The starting design is a 63-residue helical minibinder that lays its third helix across strands and loops of its target, a glyoxalase family protein from Christensenella.

Starting design: SIKEYLTIEEQKEFSKLAAEAFKKYGNDLKKFYEALKKIARDKDISNWYVRAYYRRYLRKLSQ

Target: MKINHAHHIAVNTMEIERAVEFYRDILGFREVRRADMGPCTLVYMEISENMYMELFDLRGGTEDGQTAENRRGLRHIAFDVDDVRAWDAFLREKGVPFVQELSEMPQIGKRAILVSDPDGVVVELCESL

Here is the predicted structure of the unmutated complex.
Amino acid sequence: MKINHAHHIAVNTMEIERAVEFYRDILGFREVRRADMGPCTLVYMEISENMYMELFDLRGGTEDGQTAENRRGLRHIAFDVDDVRAWDAFLREKGVPFVQELSEMPQIGKRAILVSDPDGVVVELCESL
Amino acid sequence: SIKEYLTIEEQKEFSKLAAEAFKKYGNDLKKFYEALKKIARDKDISNWYVRAYYRRYLRKLSQ
């Protein structure tokens, strides 16, 4: 038996139009579908071939100001990009807030930035050194 | 109106104020978060920046 590939990342949002702006219009993901599920709206975007992002509009959820930095659970999500320095300049000019400045980690051969989506989800953009 | 996107100069100013707030309240994360919210309110800045800078400083505490 086999896992074929990672299929999607699902994100809850209370800022659906801001989240769509961030992932579709700023990061360049391709919106493929929106579905009204009654109590919620789902926006489905293609990140890359066979890899998707799913935004789940909570419409009445509660803000959780806590983070998993010192707790069990998901820490952040990460996307491989072609040129982290170009992305750094672009996102900074757009006014997207940074969680971590550009850094290089030669021990693992990586260069990365971390930004926040509108709901506080930590998003890493990285490239191999 | 509430600013969702900050210019580079506004980002620098917010970063400076956030660093000052962390020096003052960094040993009480509840007070630190409230200080970030006050900075944002005083400058009509979206809570987007509050959430981001809170996570920035939590990561510094965890290394």

Every structure and outcome here comes from computational prediction, with nothing measured at the bench.

On the binder's third helix, Trp48 nestles among the target's Phe22, Val96, Pro97 and Pro118, while Tyr49 and Ala52 rest against that same Pro97. The helix also presents Arg51, Arg55, Arg56 and Arg59 to a target surface dotted with glutamates. To one side, the binder's opening loop and first helix reach the target's Arg18, Glu21 and the stretch around Gly95. This design is the current lead until a mutant improves on it.

## L6H+L58K+R59H

What happens when L6H in the opening loop joins L58K+R59H in the third helix? The combination is predicted to diminish binding, and it is dropped. In the current lead, Leu6 only grazes the target's Gly95, Leu58 lies against its Thr67 and Glu69, and Arg59 forms a salt bridge with that glutamate. A shorter, mostly neutral histidine would probably lose the bridge, but the mutant cannot be placed reliably on the target, and no single mutation can be blamed.

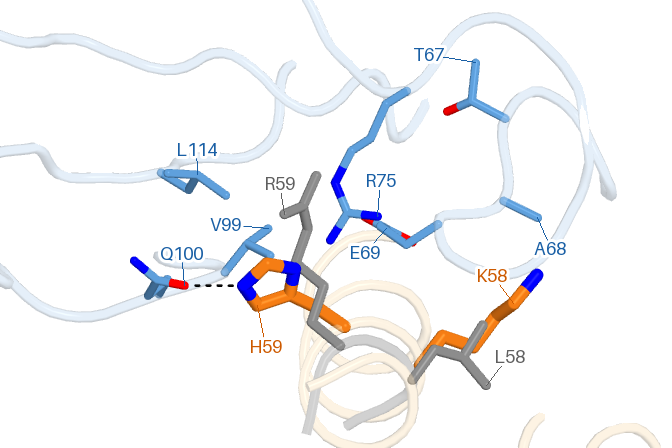
R59H and L58K near the target's Thr67, Glu69 and Leu114, with old side chains gray, new ones orange and target residues blue. In every panel, a dashed line is a polar contact in that particular model; a bond that most other predictions lack is treated as absent in the text.

## R56E

Can the third helix take a charge reversal, R56E? Predicted binding diminishes, so Arg56 stays. This arginine pairs with the target's Glu101, leans on its Val99 and donates a hydrogen bond to its Phe98 backbone. The mutant's position is uncertain, but a glutamate side chain could not donate that bond and would likely repel Glu101.

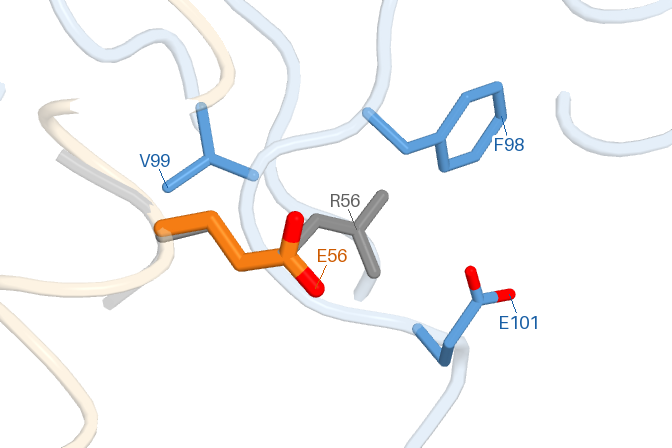
R56E beside the target's Phe98, Val99 and Glu101.

## A52V

What does a little more bulk do midway along the third helix? A52V is predicted to diminish binding and is set aside. Alanine touches the target's Pro97, and valine extends that contact to Phe98 and Val99. However, the binder's Trp48 loses its packing against the target's Phe22 and Val96. The branched side chain may wedge the helix away from its best seat.

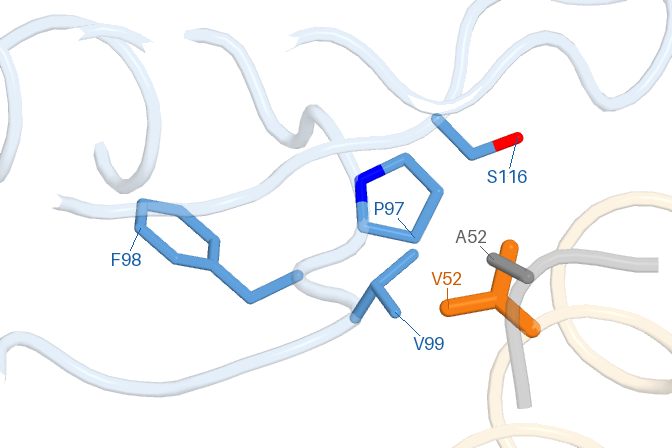
A52V with the target's Pro97, Phe98, Val99 and Ser116.

## R51T

How does the third helix respond when R51T swaps a long, charged side chain for a short, polar one? Predicted binding stays about the same, and the current lead is kept. Arg51 forms salt bridges with the target's Glu15 and Glu63 and a hydrogen bond to its Pro118 backbone, whereas threonine makes no lasting contact. The contacts do not explain why giving up so much costs so little.

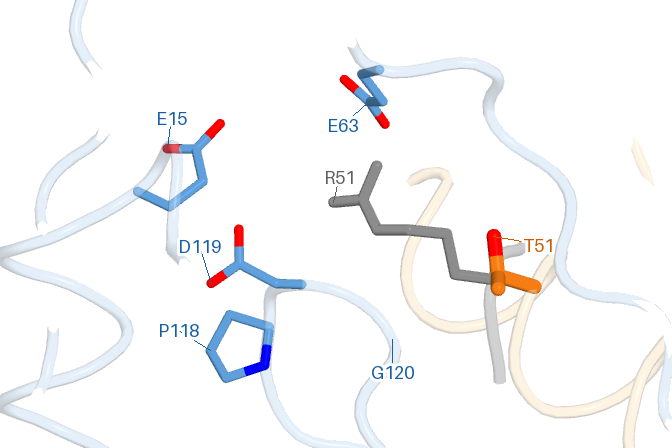
R51T near the target's Glu15, Glu63 and Pro118.

## A52R

What if A52R adds another arginine to the third helix? This is predicted to diminish binding sharply, and alanine is retained. No dependable bound arrangement emerges for the mutant. Taken with the valine result, this suggests that the space against the target's Pro97 suits only a small side chain.

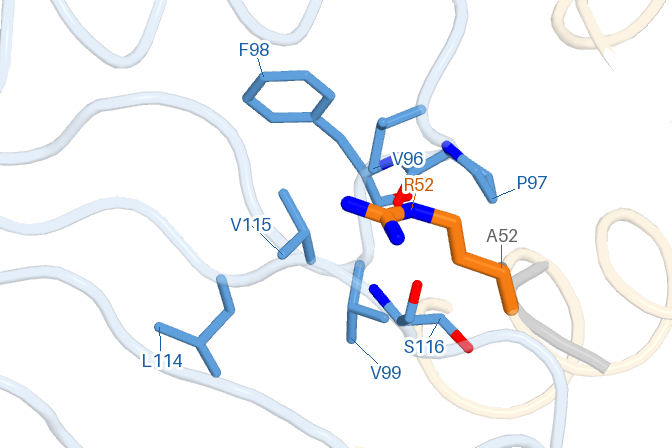
A52R, laid onto the earlier design's pose, among the target's Pro97, Val99, Leu114 and Ser116.

## L6G

Does removing a side chain from the opening loop, with L6G, make a difference? It diminishes predicted binding and is not kept. Leu6 only brushes the target's Gly95, and the new glycine holds no steady contact. Elsewhere, the binder's Arg55 even gains a salt bridge to the target's Glu69, so the contacts offer no clear explanation. Leucine may help shape the binder's own loop.

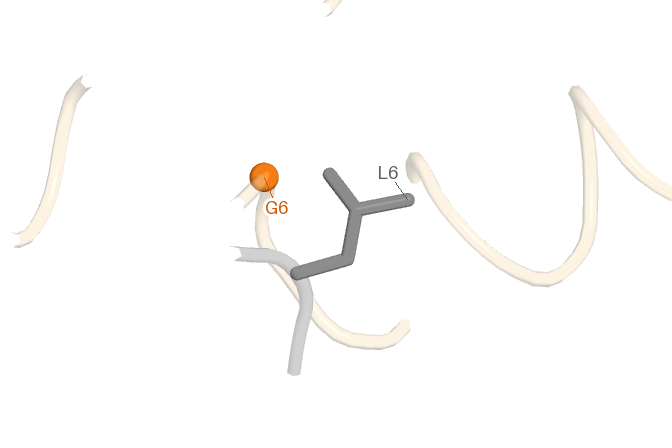
L6G, with no target residue close enough to be drawn.

## Y49K

What comes of trading an aromatic ring for a positive charge in the third helix? Y49K is predicted to diminish binding greatly, so tyrosine stays. Tyr49 lies on the target's Pro97 and hydrogen-bonds to its Gly95 backbone. Aromatic rings stack well on proline, and a flexible lysine probably cannot supply that flat surface, though the mutant is too uncertainly placed to show this.

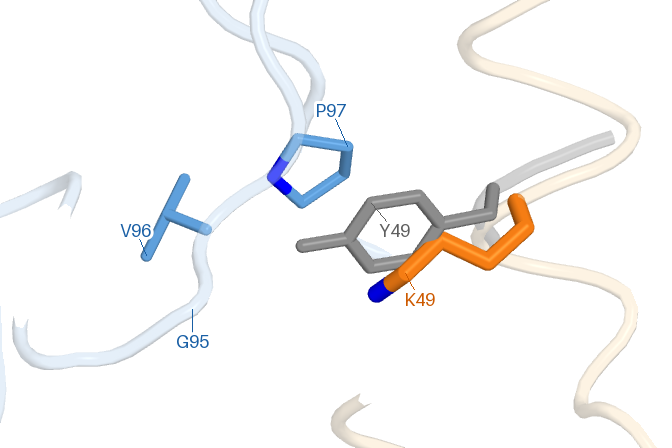
Y49K beside the target's Gly95, Val96 and Pro97.

## I8A

What does trimming a side chain on the first helix do? With I8A, predicted binding is essentially unchanged, and the current lead stands. Ile8 merely skims the target's Arg92 and Glu93, and alanine keeps no regular contact. The binder's Tyr5 loses some packing and its Gln11 loses a hydrogen bond to the target's Arg92 backbone, suggesting that this edge of the interface is forgiving.

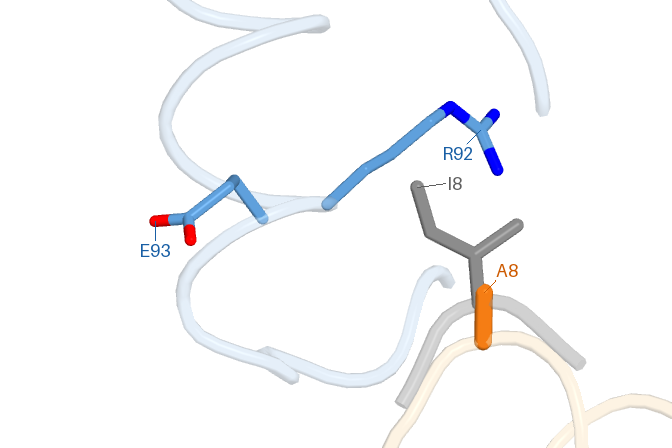
I8A opposite the target's Arg92 and Glu93.

## L6F

How does an aromatic ring fare in the opening loop? L6F is predicted to diminish binding and is discarded. Like leucine, phenylalanine hardly reaches the target's Gly95. Meanwhile, the binder's Tyr5 loses its hold on the target's Glu21, and its Glu4 stops packing against the target's Arg18. Since glycine also fares worse, leucine may be what best supports this loop's shape.

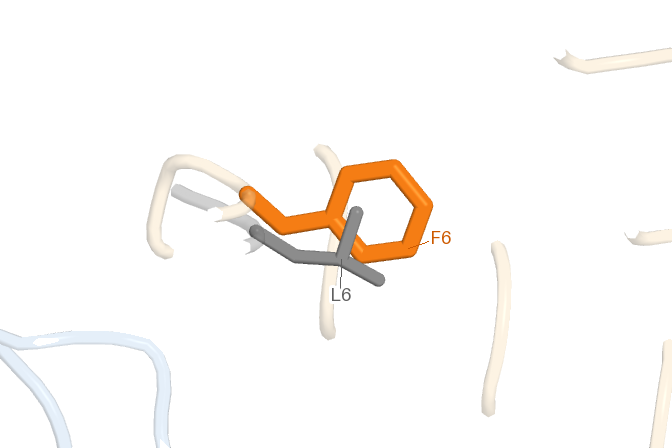
L6F, with no target residue near enough to appear.

## R59K

Does it matter which positive residue sits late in the third helix? R59K leaves predicted binding about level, so arginine remains. Lysine preserves the salt bridge with the target's Glu69 and the packing against its Leu114, adding contact with its Val99 but losing the hydrogen bond to its His76. A positive charge on a long stalk appears to be enough here.

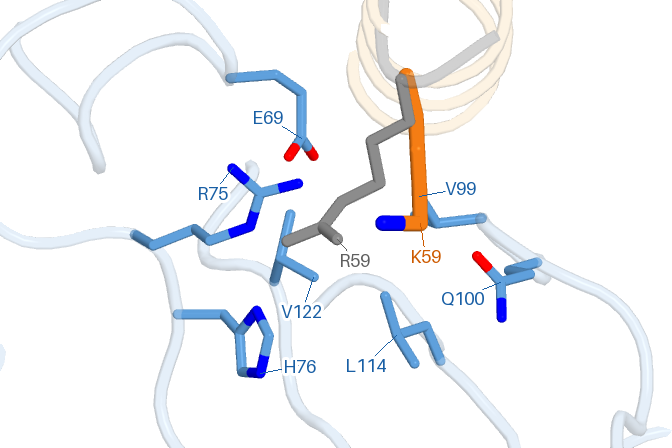
R59K among the target's Glu69, Arg75, His76, Val99 and Leu114.

## E4S

What if E4S takes a negative charge out of the opening loop? Little changes in predicted binding, and the mutation is not carried forward. Glu4 forms a salt bridge with the target's Arg18, and serine hydrogen-bonds to the same residue. One polar contact seems able to stand in for the other.

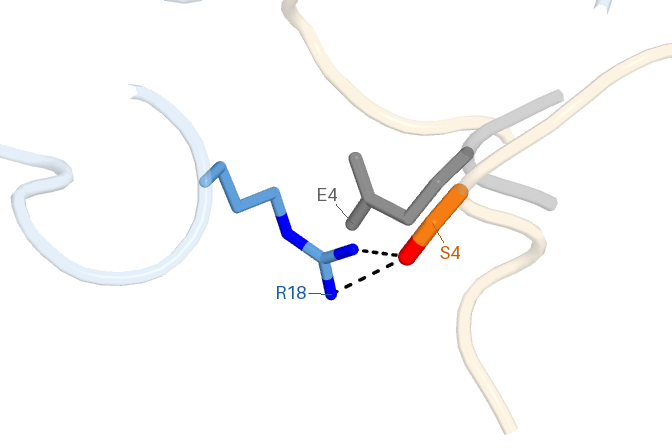
E4S next to the target's Arg18.

## I8K

What does a positive charge do on the first helix? I8K is predicted to boost binding, and this mutant becomes the current lead. Where isoleucine scarcely meets the target, Lys8 lies along the target's Glu93 and forms a salt bridge with it. Other contacts shift too: the binder's Arg55 pairs with the target's Glu69, while the binder's Tyr5 loses packing. Because alanine here makes little difference, the benefit probably comes from lysine's reach and charge rather than from removing isoleucine.

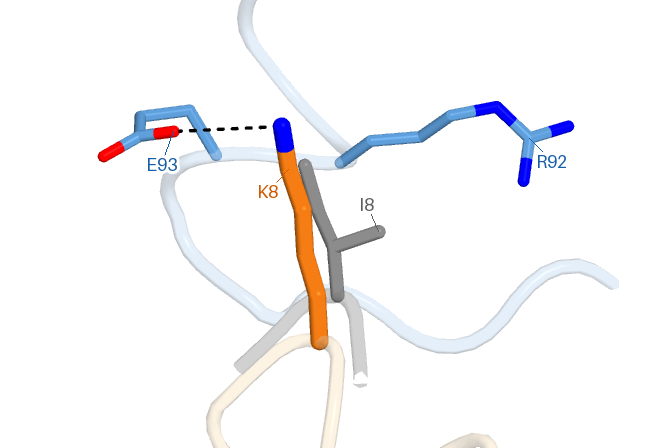
I8K opposite the target's Arg92 and Glu93.

## Y33L

With Lys8 in the binder, what follows from Y33L on the second helix? Predicted binding holds roughly steady, and the current lead is unchanged. Tyr33 hydrogen-bonds to the target's Glu63 and rests on its Gly65. Leucine has no hydroxyl and maintains neither contact, which implies that they contribute little.

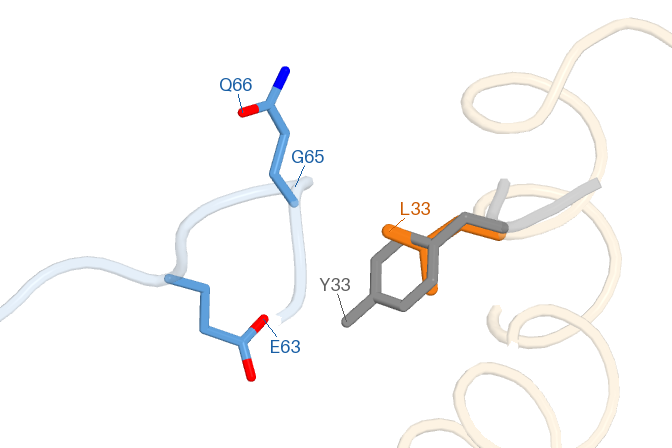
Y33L near the target's Glu63, Gly65 and Gln66.

## Y33K

Would a charged residue there, Y33K, behave differently? It too has no clear effect on predicted binding, so tyrosine stays. Lysine could in principle pair with the target's Glu63, yet it settles on no target residue. An opposite charge nearby does not guarantee a salt bridge.

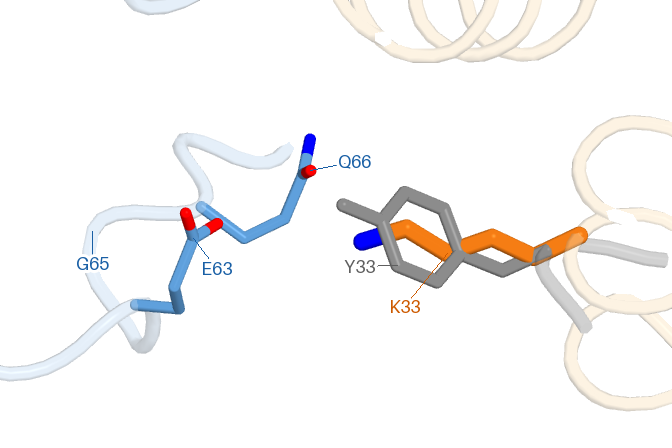
Y33K near the target's Glu63, Gly65 and Gln66.

## R51V

What happens when R51V puts a small hydrophobic residue on the third helix? Binding is predicted to diminish steeply, and Arg51 is kept. The mutant has no trustworthy placement, but losing the salt bridges to the target's Glu15 and Glu63 is unlikely to be the whole reason, since threonine loses them too. Valine has a methyl where threonine has a hydroxyl, so this acidic neighborhood may need a polar residue. The comparison is imperfect because only the valine mutant carries I8K.

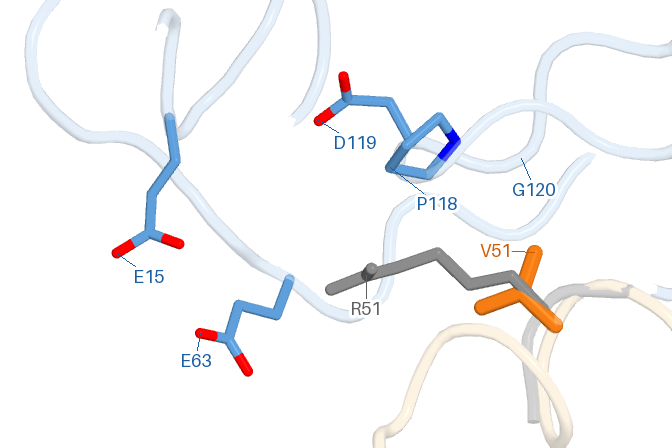
R51V near the target's Glu15, Glu63 and Asp119.

## L6M+Y49D+R56I

How does L6M+Y49D+R56I fare, altering the opening loop and third helix together? It is predicted to diminish binding severely, and none of the three is kept. Aspartate would remove the ring that covers the target's Pro97, and isoleucine cannot form a salt bridge with its Glu101. Methionine replaces a leucine that hardly meets the target. With no reliable complex to inspect and the mutations made together, their shares of the loss are unknown.

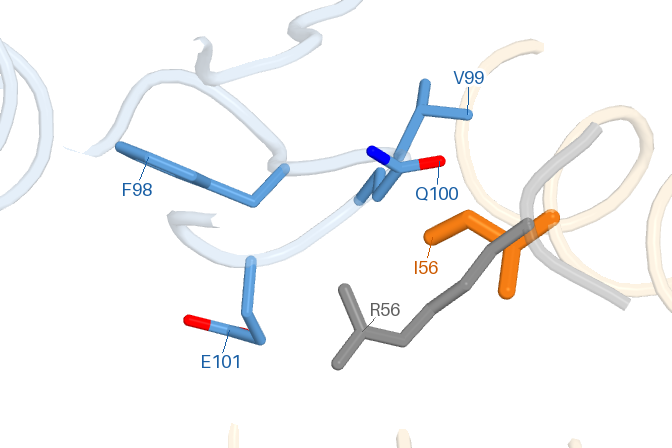
R56I beside the target's Phe98, Val99, Gln100 and Glu101.

## Y54R+R55S+Q63R

What about Y54R+R55S+Q63R, which changes neighbors on the third helix and the binder's end residue? Together they are predicted to boost binding, and all three join I8K in the current lead. Tyr54 has only a glancing contact, whereas Arg54 hydrogen-bonds to the target's Gly65 backbone and lies against its Thr67. Ser55 gives up arginine's salt bridge to the target's Glu69 and its bond to the Gly120 backbone, hydrogen-bonding instead to Thr67 and Glu69. The binder's Arg59 also gains packing against the target's Arg75 and Val122.

At the binder's tip, Gln63 grazes the target's Gln100, and Arg63 finds no steady partner. The contacts suggest a closer fit to the target loop around Thr67, but no mutant separates the three contributions.

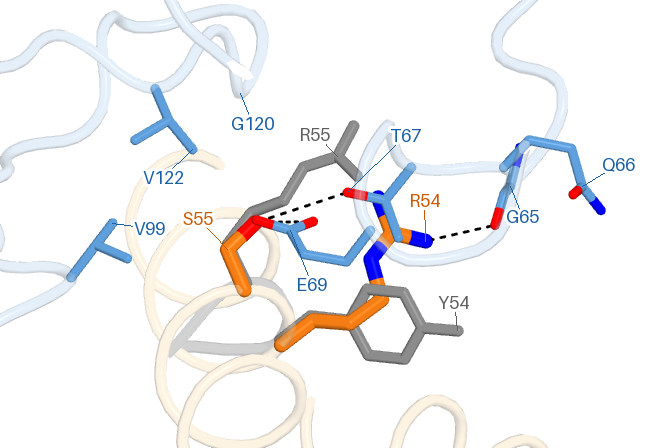
R55S and Y54R with the target's Gly65, Thr67, Glu69 and Val99.

## S62Q

What does a longer polar side chain do at the end of the third helix? S62Q boosts predicted binding and is carried forward. Serine only just reaches the target's Arg75, while glutamine hydrogen-bonds to it and to the target's Glu69 backbone. The extra length, tipped by an amide that both donates and accepts hydrogen bonds, plausibly closes the gap.

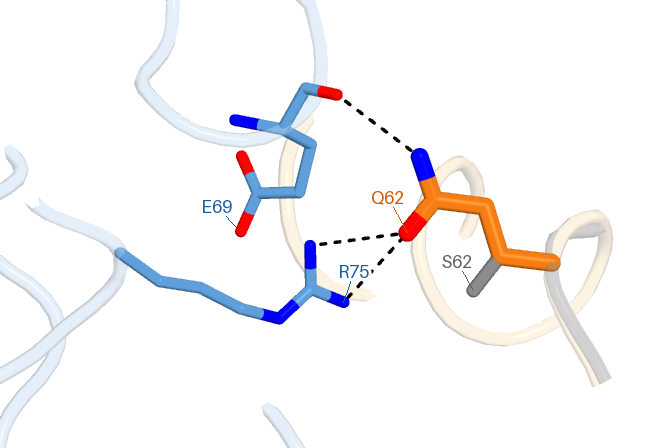
S62Q beside the target's Glu69 and Arg75.

## The resulting design and what the target favors

The best design overall carries I8K+Y54R+R55S+S62Q+Q63R. It is predicted to bind far better than the starting design, and its interface is modelled with confidence.

Final design: SIKEYLTKEEQKEFSKLAAEAFKKYGNDLKKFYEALKKIARDKDISNWYVRAYRSRYLRKLQR

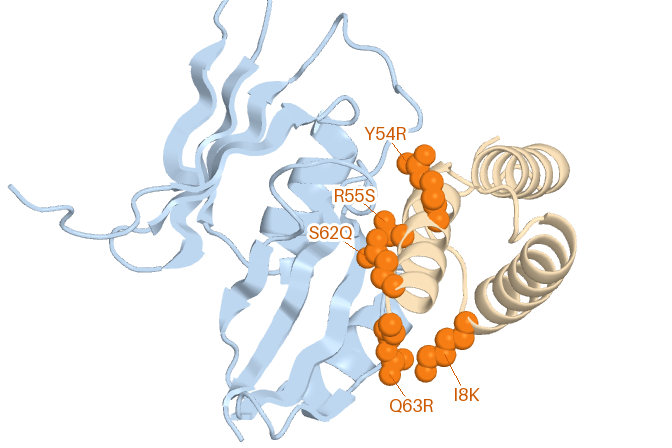
The whole final complex, with the target pale blue, the binder pale orange and side chains that differ from the start as orange spheres.

The predictions favor a helix with a snug hydrophobic patch over the target's Pro97. On the binder, that means tyrosine at position 49 and a small alanine at 52, alongside Trp48, whose importance is inferred from its contacts alone because it is never mutated.

Around this patch, they favor long, positive side chains that reach target glutamates: the binder's Lys8 for Glu93, Arg56 for Glu101, and arginine or lysine at 59 for Glu69. Binder position 51 appears to need polarity, accepting arginine or threonine. Along the target loop from Gly65 to Glu69, hydrogen-bonding residues do well, namely the binder's Gln62 and its Arg54 and Ser55, the latter pair tested only together with Arg63. Binder positions 4 and 33 tolerate the substitutions tried.

The predictions argue against extra bulk at binder position 52, a charged replacement for Tyr49, a negative charge at 56, valine at 51, and exchanging Leu6 for glycine or phenylalanine, even though that leucine scarcely meets the target.